The target was an ArsR family transcriptional regulator from the TACK group.

Target sequence: MDLEDILSSSCRRKIIKYLAENGPTNIMQLILGIRGKYPQTNAELQILQKEDIILDQHTGRMRIIRLNKENPNTNLVLQALKLLNSGKNKNKLQK

Starting nanobody, numbered sequentially along the chain: QVQLQESGGGLVQAGGSLRLSCTVSGRISILAIMGWFRQAAGKGREFVAAMLWNGDATYHTDSVKGRFTISKDSAKNTMYLQMNSLKPEDTAVYYCAHAARLHSLSDPEKYDNWGQGTQVTVSS

Modelled complex:
């Protein structure tokens, strides 16, 4: 999928933003932090993993999600998110 | 429709420097990517460098990292490629390219618009 299509889902945007702000996080903490639901969040994590944007790691009984910072596309997606948020903030301030 | 025009190519001795320019006209989207590719005789187009036009992210292929620098002047709608420490293997036609959507930076098939190219020749 195109990198811009990664950003078309609000759930995927919330996941990426949360991980950028909080670093590696447990799946339960991620779901709570984005105010999500497990089935949708899990489906979106599978997409992000297929695109190599996140790493989904099982360590013992814990499932840890983190950004794949070794992939240059991850930084590109993060910078694109910053640009989209700046545009939204400017529109709100004009009102 | 975005239109691109390169300039600044030429003949230079090994170890020398050149700066390529790419003037962009038309509407540039918020997530647009601008890139430089090169094509040596008998070869396909090779990724050189790219940037997120409205952001700070820049990327360079390993063989030019530390020698080439992509940059822009937003007021002039112009992208640059500063090429230092030039080597004969840098000899190629250099193309600027534009993609309206966020894509993989190194895949020439993902770019929508291309300039006509400018020749860079590095003599030994």
């Amino acid at each position: 999928m195109d990198l811009e299509d990664i950003l078309s889902s609000s759930c995927r945007r919330k996941i990426i933003k949360y991980l950028a702000e909080n670093g590696p996080t447990n799946i339960m903490q991620l779901i709570l932090g984005i105010r999500g639901k497990y089935p949708q969040t899990n489906a979106e994590l599978q997409i992000l993993q297929k695109e190599d944007i996140i790493l989904d790691q099982h360590t013992g009984r814990m499932r840890i999600i983190r950004l794949n910072k070794e992939n240059p596309n991850t930084n590109l997606v993060l910078q694109a998110l910053k640009l989209l948020n700046s545009g939204k903030n400017k529109n709100k301030l004009q009102k | 429709q975005v239109q691109l025009q390169e300039s600044g190519g030429g003949l230079v001795q090994a170890g020398g420097s050149l700066r390529l320019s790419c003037t962009v006209s038309g509407r540039i989207s918020i997530l647009a990517i601008m890139g430089w590719f090169r094509q040596a005789a008998g070869k396909g187009r090779e990724f050189v460098a790219a940037m997120l036009w409205n952001g700070d992210a820049t990327y360079h292929t390993d063989s030019v990292k530390g020698r080439f620098t992509i940059s822009k002047d937003s007021a002039k709608n112009t992208m640059y490629l500063q090429m230092n420490s030039l080597k004969p293997e840098d000899t190629a036609v250099y193309y600027c390219a534009h993609a309206a959507r966020l894509h993989s930076l190194s895949d020439p098939e993902k770019y929508d618009n291309w300039g006509q190219g400018t020749q860079v020749t590095v003599s030994s």

All structures and binding effects described here were predicted by computation, and none was measured.

## Trial 1: positions 101 and 102

Two swaps were made in the binder's CDR3: arginine 101 to histidine and leucine 102 to arginine. Arg101 had formed salt bridges with the target's Asp2, Glu4 and Asp5. Leu102 had lain against target Leu3, Glu4, Leu76 and Ala80, and its backbone had hydrogen-bonded to Leu3 and Glu4.

The result was a much worse predicted binder, which could not be placed reliably on the target. Histidine is shorter than arginine and mostly uncharged, while arginine at 102 would bring a charge onto a largely nonpolar surface. Either could have been responsible.

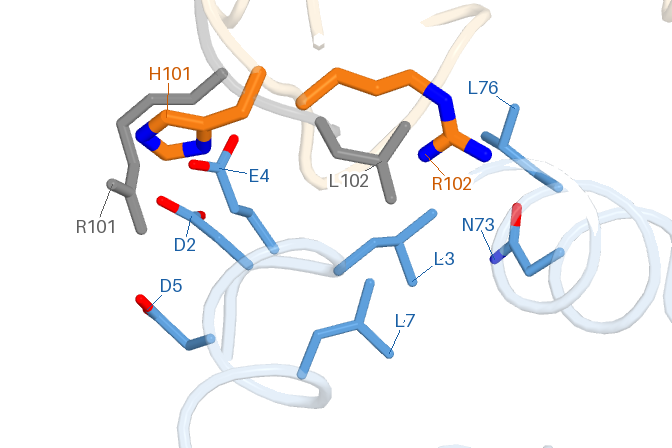
Arginine 101 to histidine and leucine 102 to arginine, laid onto the earlier pose, with old side chains in gray, new ones in orange and target residues, including Asp2, Leu3, Glu4, Asp5 and Leu76, in blue. Throughout, dashed lines are the polar contacts of just the one model drawn; the description keeps to bonds found in a majority of the models.

## Trial 2: position 56

The swap was aspartate 56 to lysine, in CDR2, where the backbone of Asp56 had hydrogen-bonded to the target's Gln79.

It greatly weakened predicted binding to the target, and no dependable pose emerged. Lysine can make the same backbone bond, so that contact did not explain the loss. The charge reversal may have unsettled the loop or its approach to the target.

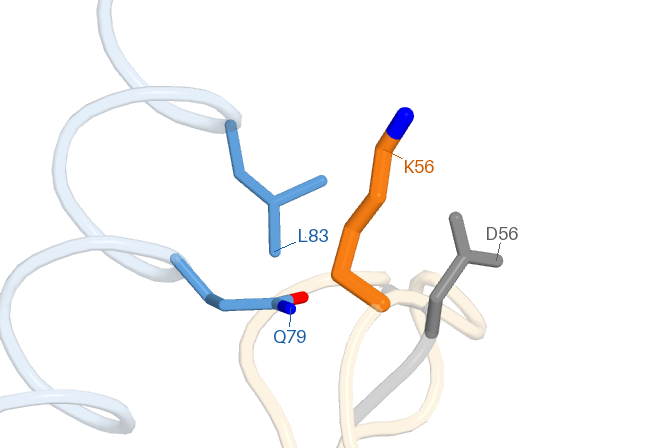
Aspartate 56 to lysine, laid onto the earlier pose, with target Gln79 and Leu83.

## Trial 3: position 99

In CDR3, alanine 99 to serine altered a residue with no consistent contact with the target.

The swap was expected to leave binding about as it was, and it was not kept. Ser99 also stayed clear of the target, although binder Ala57 lost its packing on target Gln79. A small hydroxyl group away from the interface apparently mattered little.

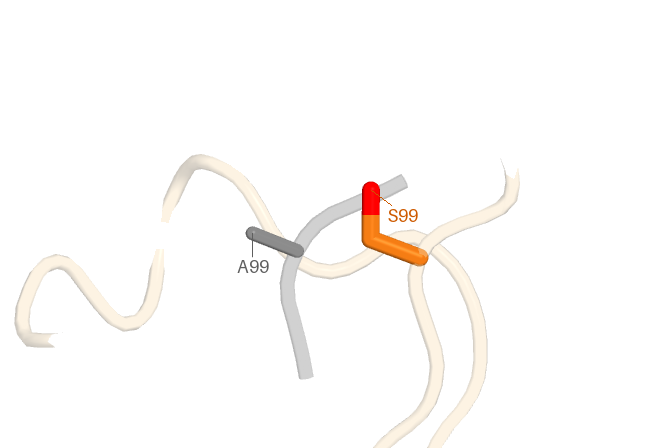
Alanine 99 to serine, with no target residue near enough to be drawn.

## Trial 4: position 102

Leucine 102 to alanine shortened the side chain that had rested on the target's Leu3, Glu4, Leu76 and Ala80.

This gave a far worse predicted binder, with an uncertain placement. Alanine can still form backbone hydrogen bonds, so the likelier cause was the loss of nonpolar bulk, with nothing added to make up for it.

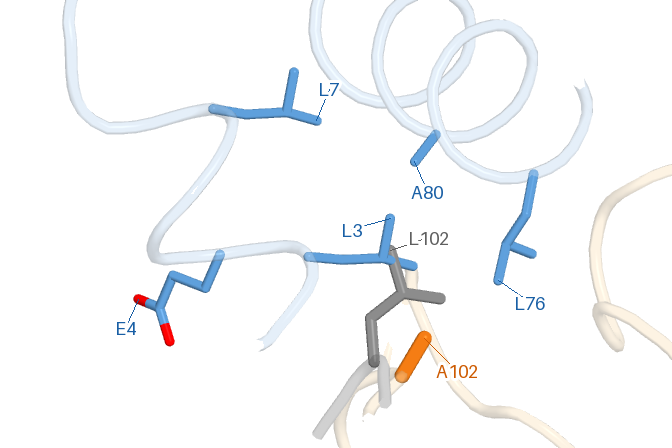
Leucine 102 to alanine, with target Leu3, Glu4, Leu76 and Ala80.

## Trial 5: position 31

The swap was leucine 31 to isoleucine, in CDR1. Leu31 had packed against the target's Glu4, Ala80, Leu83 and Leu84.

It weakened predicted binding and left the pose in doubt. The two side chains are equal in size, but isoleucine branches closer to the backbone, which suggested that this site was sensitive to shape as well as hydrophobicity.

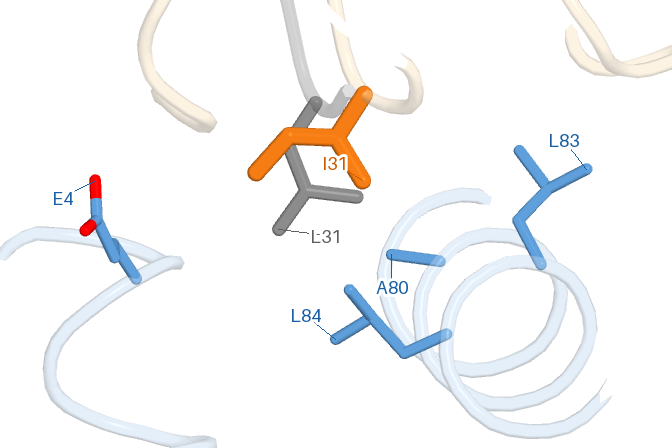
Leucine 31 to isoleucine, with target Glu4, Ala80, Leu83 and Leu84.

## Trial 6: positions 31 and 100

Leucine 31 to isoleucine was combined with alanine 100 to glutamine. Leu31 had reached target Glu4, Ala80, Leu83 and Leu84, whereas Ala100 had only grazed Glu4.

The pair was expected to weaken binding. Ile31 retained only Ala80 and Leu84, and Gln100 found no lasting partner. The hydrogen bonds from binder Leu102 to target Leu3 and from binder His103 to target Asp2 were also lost. Isoleucine had already fared poorly alone and may have been enough to explain the result.

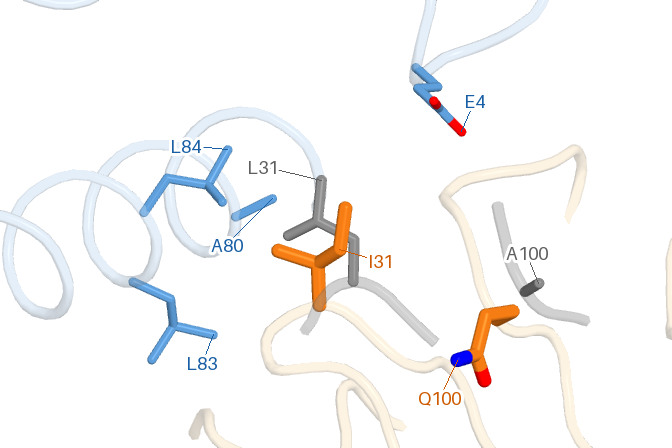
Leucine 31 to isoleucine and alanine 100 to glutamine, with target Glu4, Ala80, Leu83 and Leu84.

## Trial 7: positions 59, 101 and 105

The swaps were tyrosine 59 to histidine, arginine 101 to proline and leucine 105 to phenylalanine. Tyr59 had packed on target Pro72 and hydrogen-bonded to Asn75 and the Leu76 backbone. Arg101 had paired with target Asp2, Glu4 and Asp5, and Leu105 had touched Leu76.

Together they made a worse predicted binder. His59 kept only the Pro72 contact, Pro101 lay against Glu4 without salt bridges, and Phe105 still met Leu76. Target Glu4 also lost its packing with binder Leu31 and its hydrogen bonds with Leu102. The missing polar contacts were a plausible cause, though no single swap could be blamed.

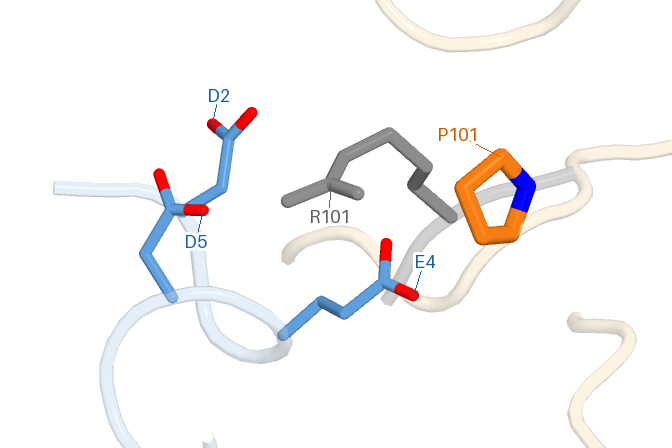
Arginine 101 to proline, with target Asp2, Glu4 and Asp5.

## Trial 8: positions 102 and 105

Leucine 102 to glycine was paired with leucine 105 to tryptophan. Leu102 had covered target Leu3, Glu4, Leu76 and Ala80, with backbone bonds to Leu3 and Glu4, while Leu105 had touched only Leu76.

The pair strengthened predicted binding to the target, and this variant became the best design so far. The pose shifted, leaving Gly102 just brushing Leu3. Trp105 packed on target Pro72 and Leu76, hydrogen-bonded to the Pro72 backbone, and used its own backbone to bond to Asn73. Binder Arg101 gained packing on target Asp2, and His103 gained packing and a hydrogen bond with Met1. Binder Leu31 lost Glu4 and Leu83, and Leu52 lost Leu76.

Tryptophan offers both a broad nonpolar face and a hydrogen-bond donor. It may have supplied the anchorage that was missing when Leu102 alone was shortened, with glycine letting the loop adjust, but neither swap was tested separately.

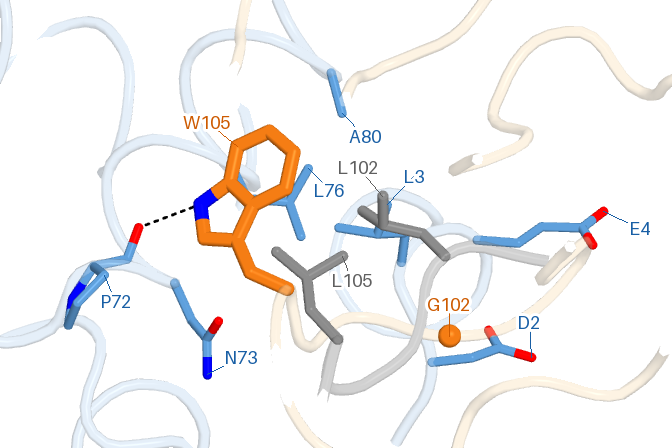
Leucine 102 to glycine and leucine 105 to tryptophan, with target Leu3, Glu4, Pro72, Asn73 and Leu76.

## Trial 9: positions 31 and 54

The swaps were leucine 31 to methionine and asparagine 54 to tyrosine. In the best design so far, Leu31 had packed on target Leu3, Ala80 and Leu84, and Asn54 on Leu83.

They were expected to weaken binding. The binder adopted a different pose, in which Met31 lay against target Asp2, Leu3, Asn73 and Leu76 and bonded to Asn73 through its backbone, while Tyr54 scarcely reached Leu76. Both residues had left their original site, perhaps because one or both fitted it poorly.

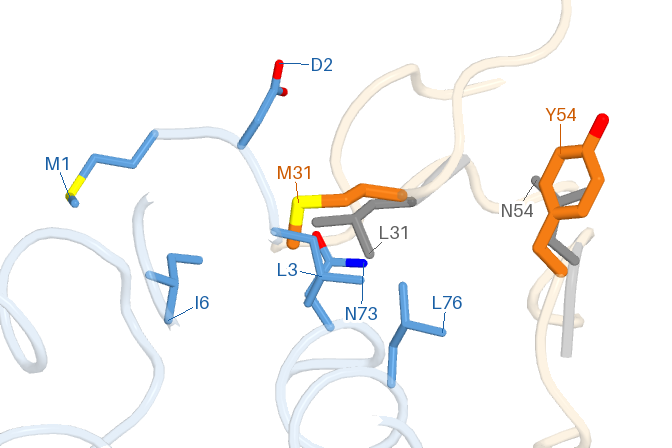
Leucine 31 to methionine and asparagine 54 to tyrosine, with the old binder laid onto the new pose near target Asp2, Leu3, Asn73 and Leu76.

## Trial 10: positions 30 and 31

Isoleucine 30 to lysine was made together with leucine 31 to methionine. Ile30 had rested on target Leu83 and Leu84, and Leu31 on Leu3, Ala80 and Leu84.

The outcome was a much worse predicted binder with no trustworthy pose. Changing both neighbors at once may have loosened the hold of CDR1 on this nonpolar patch, but their separate effects could not be told from this trial.

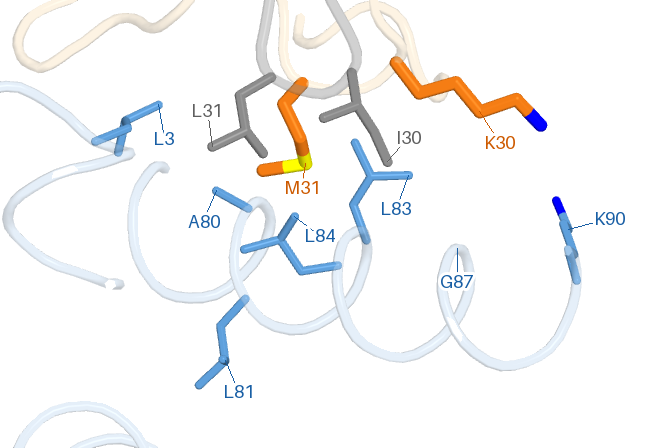
Isoleucine 30 to lysine and leucine 31 to methionine, laid onto the earlier pose, with target Leu3, Ala80, Leu83 and Leu84.

## Trial 11: position 31

Leucine 31 to methionine was tested alone, replacing the side chain that had met target Leu3, Ala80 and Leu84.

The swap weakened predicted binding to the target. The pose again changed, with Met31 against target Asp2, Leu3, Ile6, Asn73 and Leu76 and its backbone bonded to Asn73. Methionine was thus sufficient to move the binder, and its wider contacts brought no benefit. Its long, flexible chain probably suited the Ala80 and Leu84 site less well than leucine did.

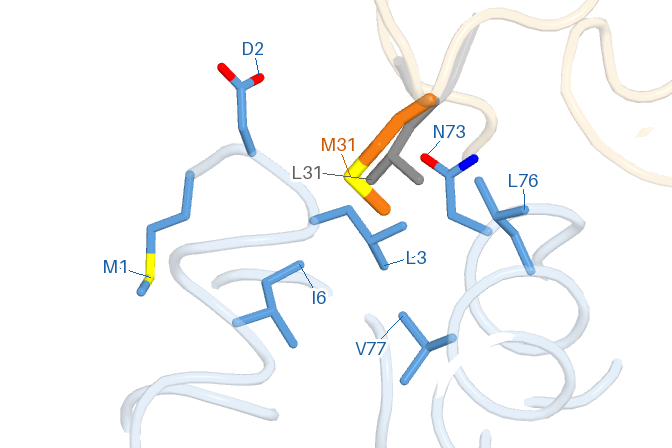
Leucine 31 to methionine, with the old binder laid onto the new pose near target Asp2, Leu3, Ile6, Asn73 and Leu76.

## Trial 12: positions 101 and 102

The swaps were arginine 101 to lysine and glycine 102 to alanine. Arg101 had packed on target Asp2 and formed salt bridges with Asp2 and Glu4, and Gly102 had lightly touched Leu3.

The pair was expected to weaken binding sharply, and the binder could not be positioned with confidence. Lysine keeps the charge but lacks the flat guanidinium group that helps arginine bridge several carboxylates. Alanine permits fewer backbone shapes than glycine. Either difference could have disrupted the loop.

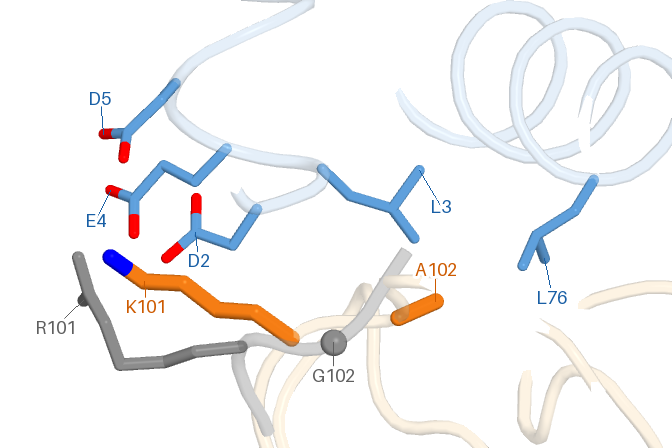
Arginine 101 to lysine and glycine 102 to alanine, laid onto the earlier pose, with target Asp2, Leu3, Glu4 and Asp5.

## Trial 13: positions 30, 55 and 103

The swaps were isoleucine 30 to lysine, glycine 55 to alanine and histidine 103 to serine. Ile30 had packed on target Leu83 and Leu84, and Gly55 had skimmed Leu83. His103 had lain against target Met1 and Asp2, with a hydrogen bond to the Met1 backbone.

This produced a better predicted binder, and all three swaps were carried forward. Lys30 packed on Leu84, Ala55 made no regular contact, and Ser103 packed on Asp2. Binder Gly102 gained a backbone-to-backbone hydrogen bond with target Leu3. The smaller serine may have let the loop settle closer, although the gain could not be assigned to one swap. Lysine was evidently tolerated at 30, which pointed to methionine, alone or in combination, as the problem in trial 10.

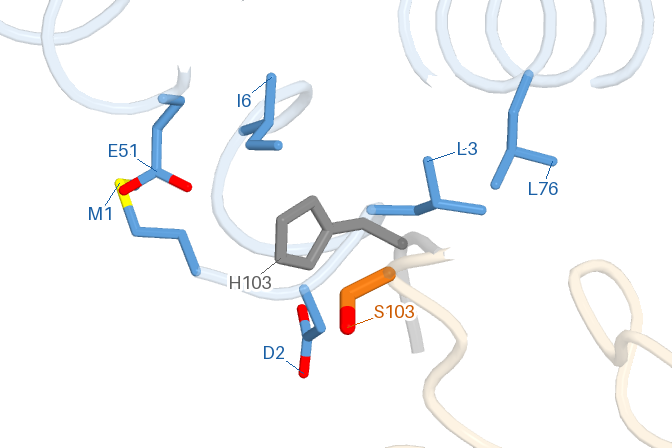
Histidine 103 to serine, with target Met1, Asp2 and Leu3.

## Trial 14: position 31

Leucine 31 to methionine was applied to the new best design so far, in which Leu31 had packed on target Leu3, Glu4, Ala80 and Leu84.

It greatly weakened predicted binding, and no reliable pose was found. Together with the earlier methionine and isoleucine variants, this suggested that the site depended on the particular shape of leucine.

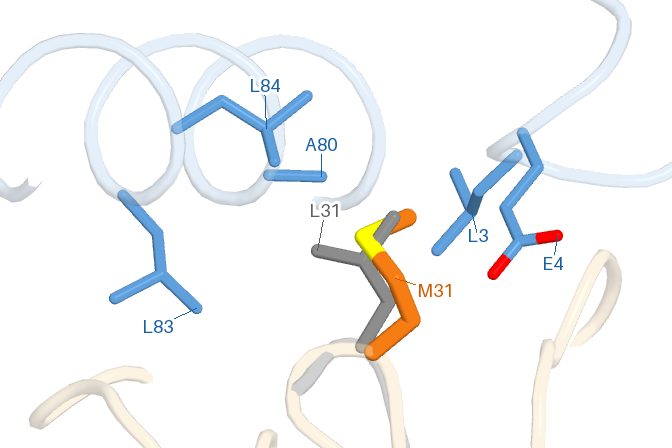
Leucine 31 to methionine, laid onto the earlier pose, with target Leu3, Glu4, Ala80 and Leu84.

## Trial 15: position 54

Asparagine 54 to glycine removed a CDR2 side chain that had rested on the target's Leu83.

The swap was expected to improve binding, and it was kept. Gly54 made only glancing contact with Leu83, while binder Lys30 lost its packing on target Leu84 and binder Leu52 lost Leu83. These contacts did not explain the gain. Glycine may have eased the turn of the loop or spared a polar amide from sitting against a leucine.

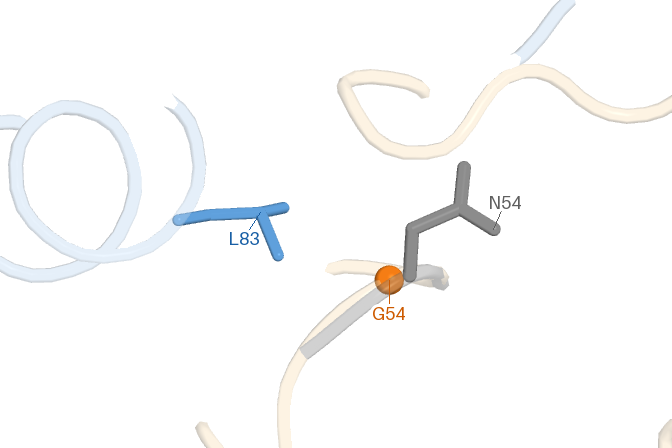
Asparagine 54 to glycine, with target Leu83.

## Trial 16: position 104

The swap was serine 104 to glutamate, in CDR3. Ser104 had been at the edge of contact with target Asn73 and Leu76.

It yielded a far worse predicted binder. Glu104 packed on Asn73, but binder Leu31 lost target Glu4 and Leu84, and Arg101 lost its packing on Glu4. A longer, negatively charged side chain may have been awkward beside Leu76 and near the target's acidic N-terminus, disturbing the contacts around it.

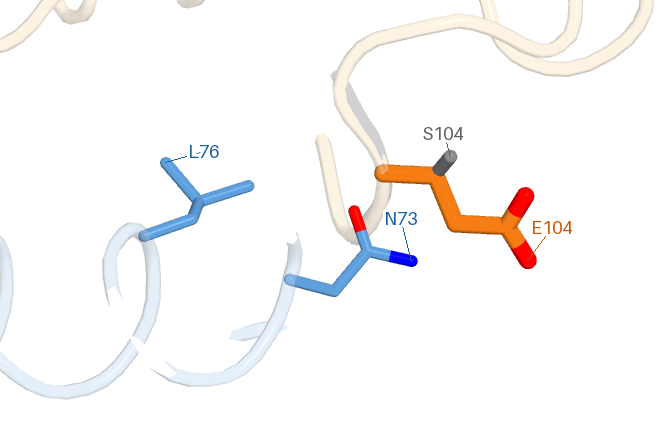
Serine 104 to glutamate, with target Asn73 and Leu76.

## Trial 17: position 28

Isoleucine 28 to phenylalanine changed a CDR1 residue that had made no persistent contact with the target.

The swap weakened predicted binding to the target. Phe28 likewise stayed off the target, but binder Leu31 lost its packing on Glu4. Any effect was probably indirect, with the larger ring altering the shape of CDR1.

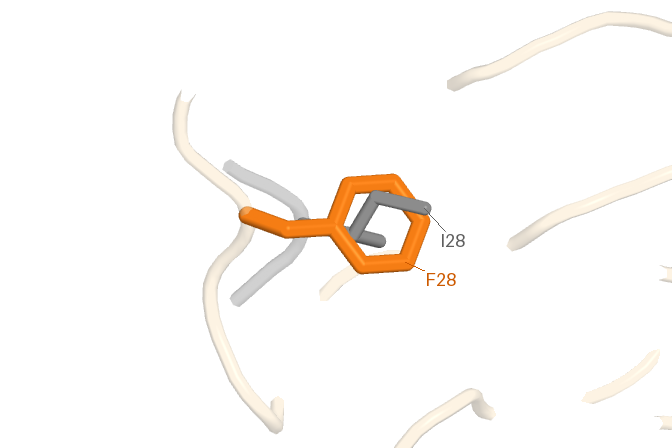
Isoleucine 28 to phenylalanine, with no target residue near enough to be drawn.

## The best design and the target's preferences

The best design overall came from trial 15. It differed from the start by Lys30, Gly54, Ala55, Gly102, Ser103 and Trp105, and it was predicted to bind far better, with a confidently modelled interface.

Final sequence: QVQLQESGGGLVQAGGSLRLSCTVSGRISKLAIMGWFRQAAGKGREFVAAMLWGADATYHTDSVKGRFTISKDSAKNTMYLQMNSLKPEDTAVYYCAHAARGSSWSDPEKYDNWGQGTQVTVSS

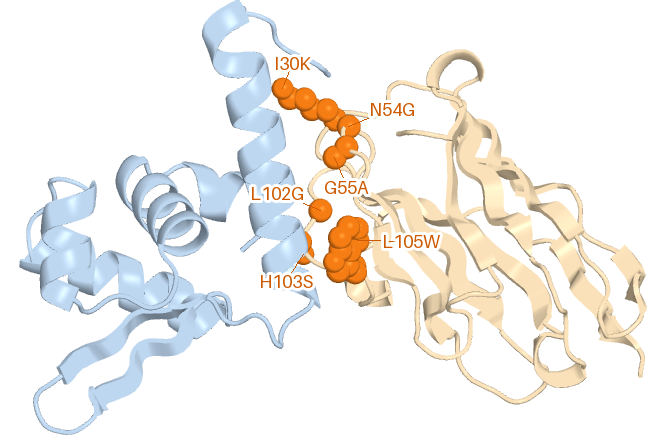
The whole final complex, with the target in pale blue, the binder in pale orange and the side chains that differ from the start as orange spheres.

The predictions favored a binder that engaged both the target's acidic N-terminus and its largely nonpolar helical surface from Pro72 to Leu84. At the N-terminus, they favored arginine at binder position 101, forming salt bridges with Asp2, Glu4 and Asp5, although it was never swapped alone. Small residues followed it, with Gly102 bonded to the target's Leu3 backbone and Ser103 against Asp2.

On the helical surface, the predictions favored tryptophan at 105, in combination with Gly102, to cover target Pro72 and Leu76 and hydrogen-bond to Pro72 and Asn73. The clearest preference was for leucine at 31, against target Glu4, Ala80 and Leu84. Further packing came from binder Ile33 on Leu76, Leu52 on Leu76, Gln79 and Ala80, Ala57 on Gln79, Tyr59 on Pro72 and Lys30 on Leu83. At 54, glycine was preferred to asparagine.

The predictions disfavored isoleucine or methionine at 31, lysine at 56, glutamate at 104, phenylalanine at 28, and alanine at 102 while 105 remained leucine. Every combination that replaced Arg101 was also predicted to bind less well.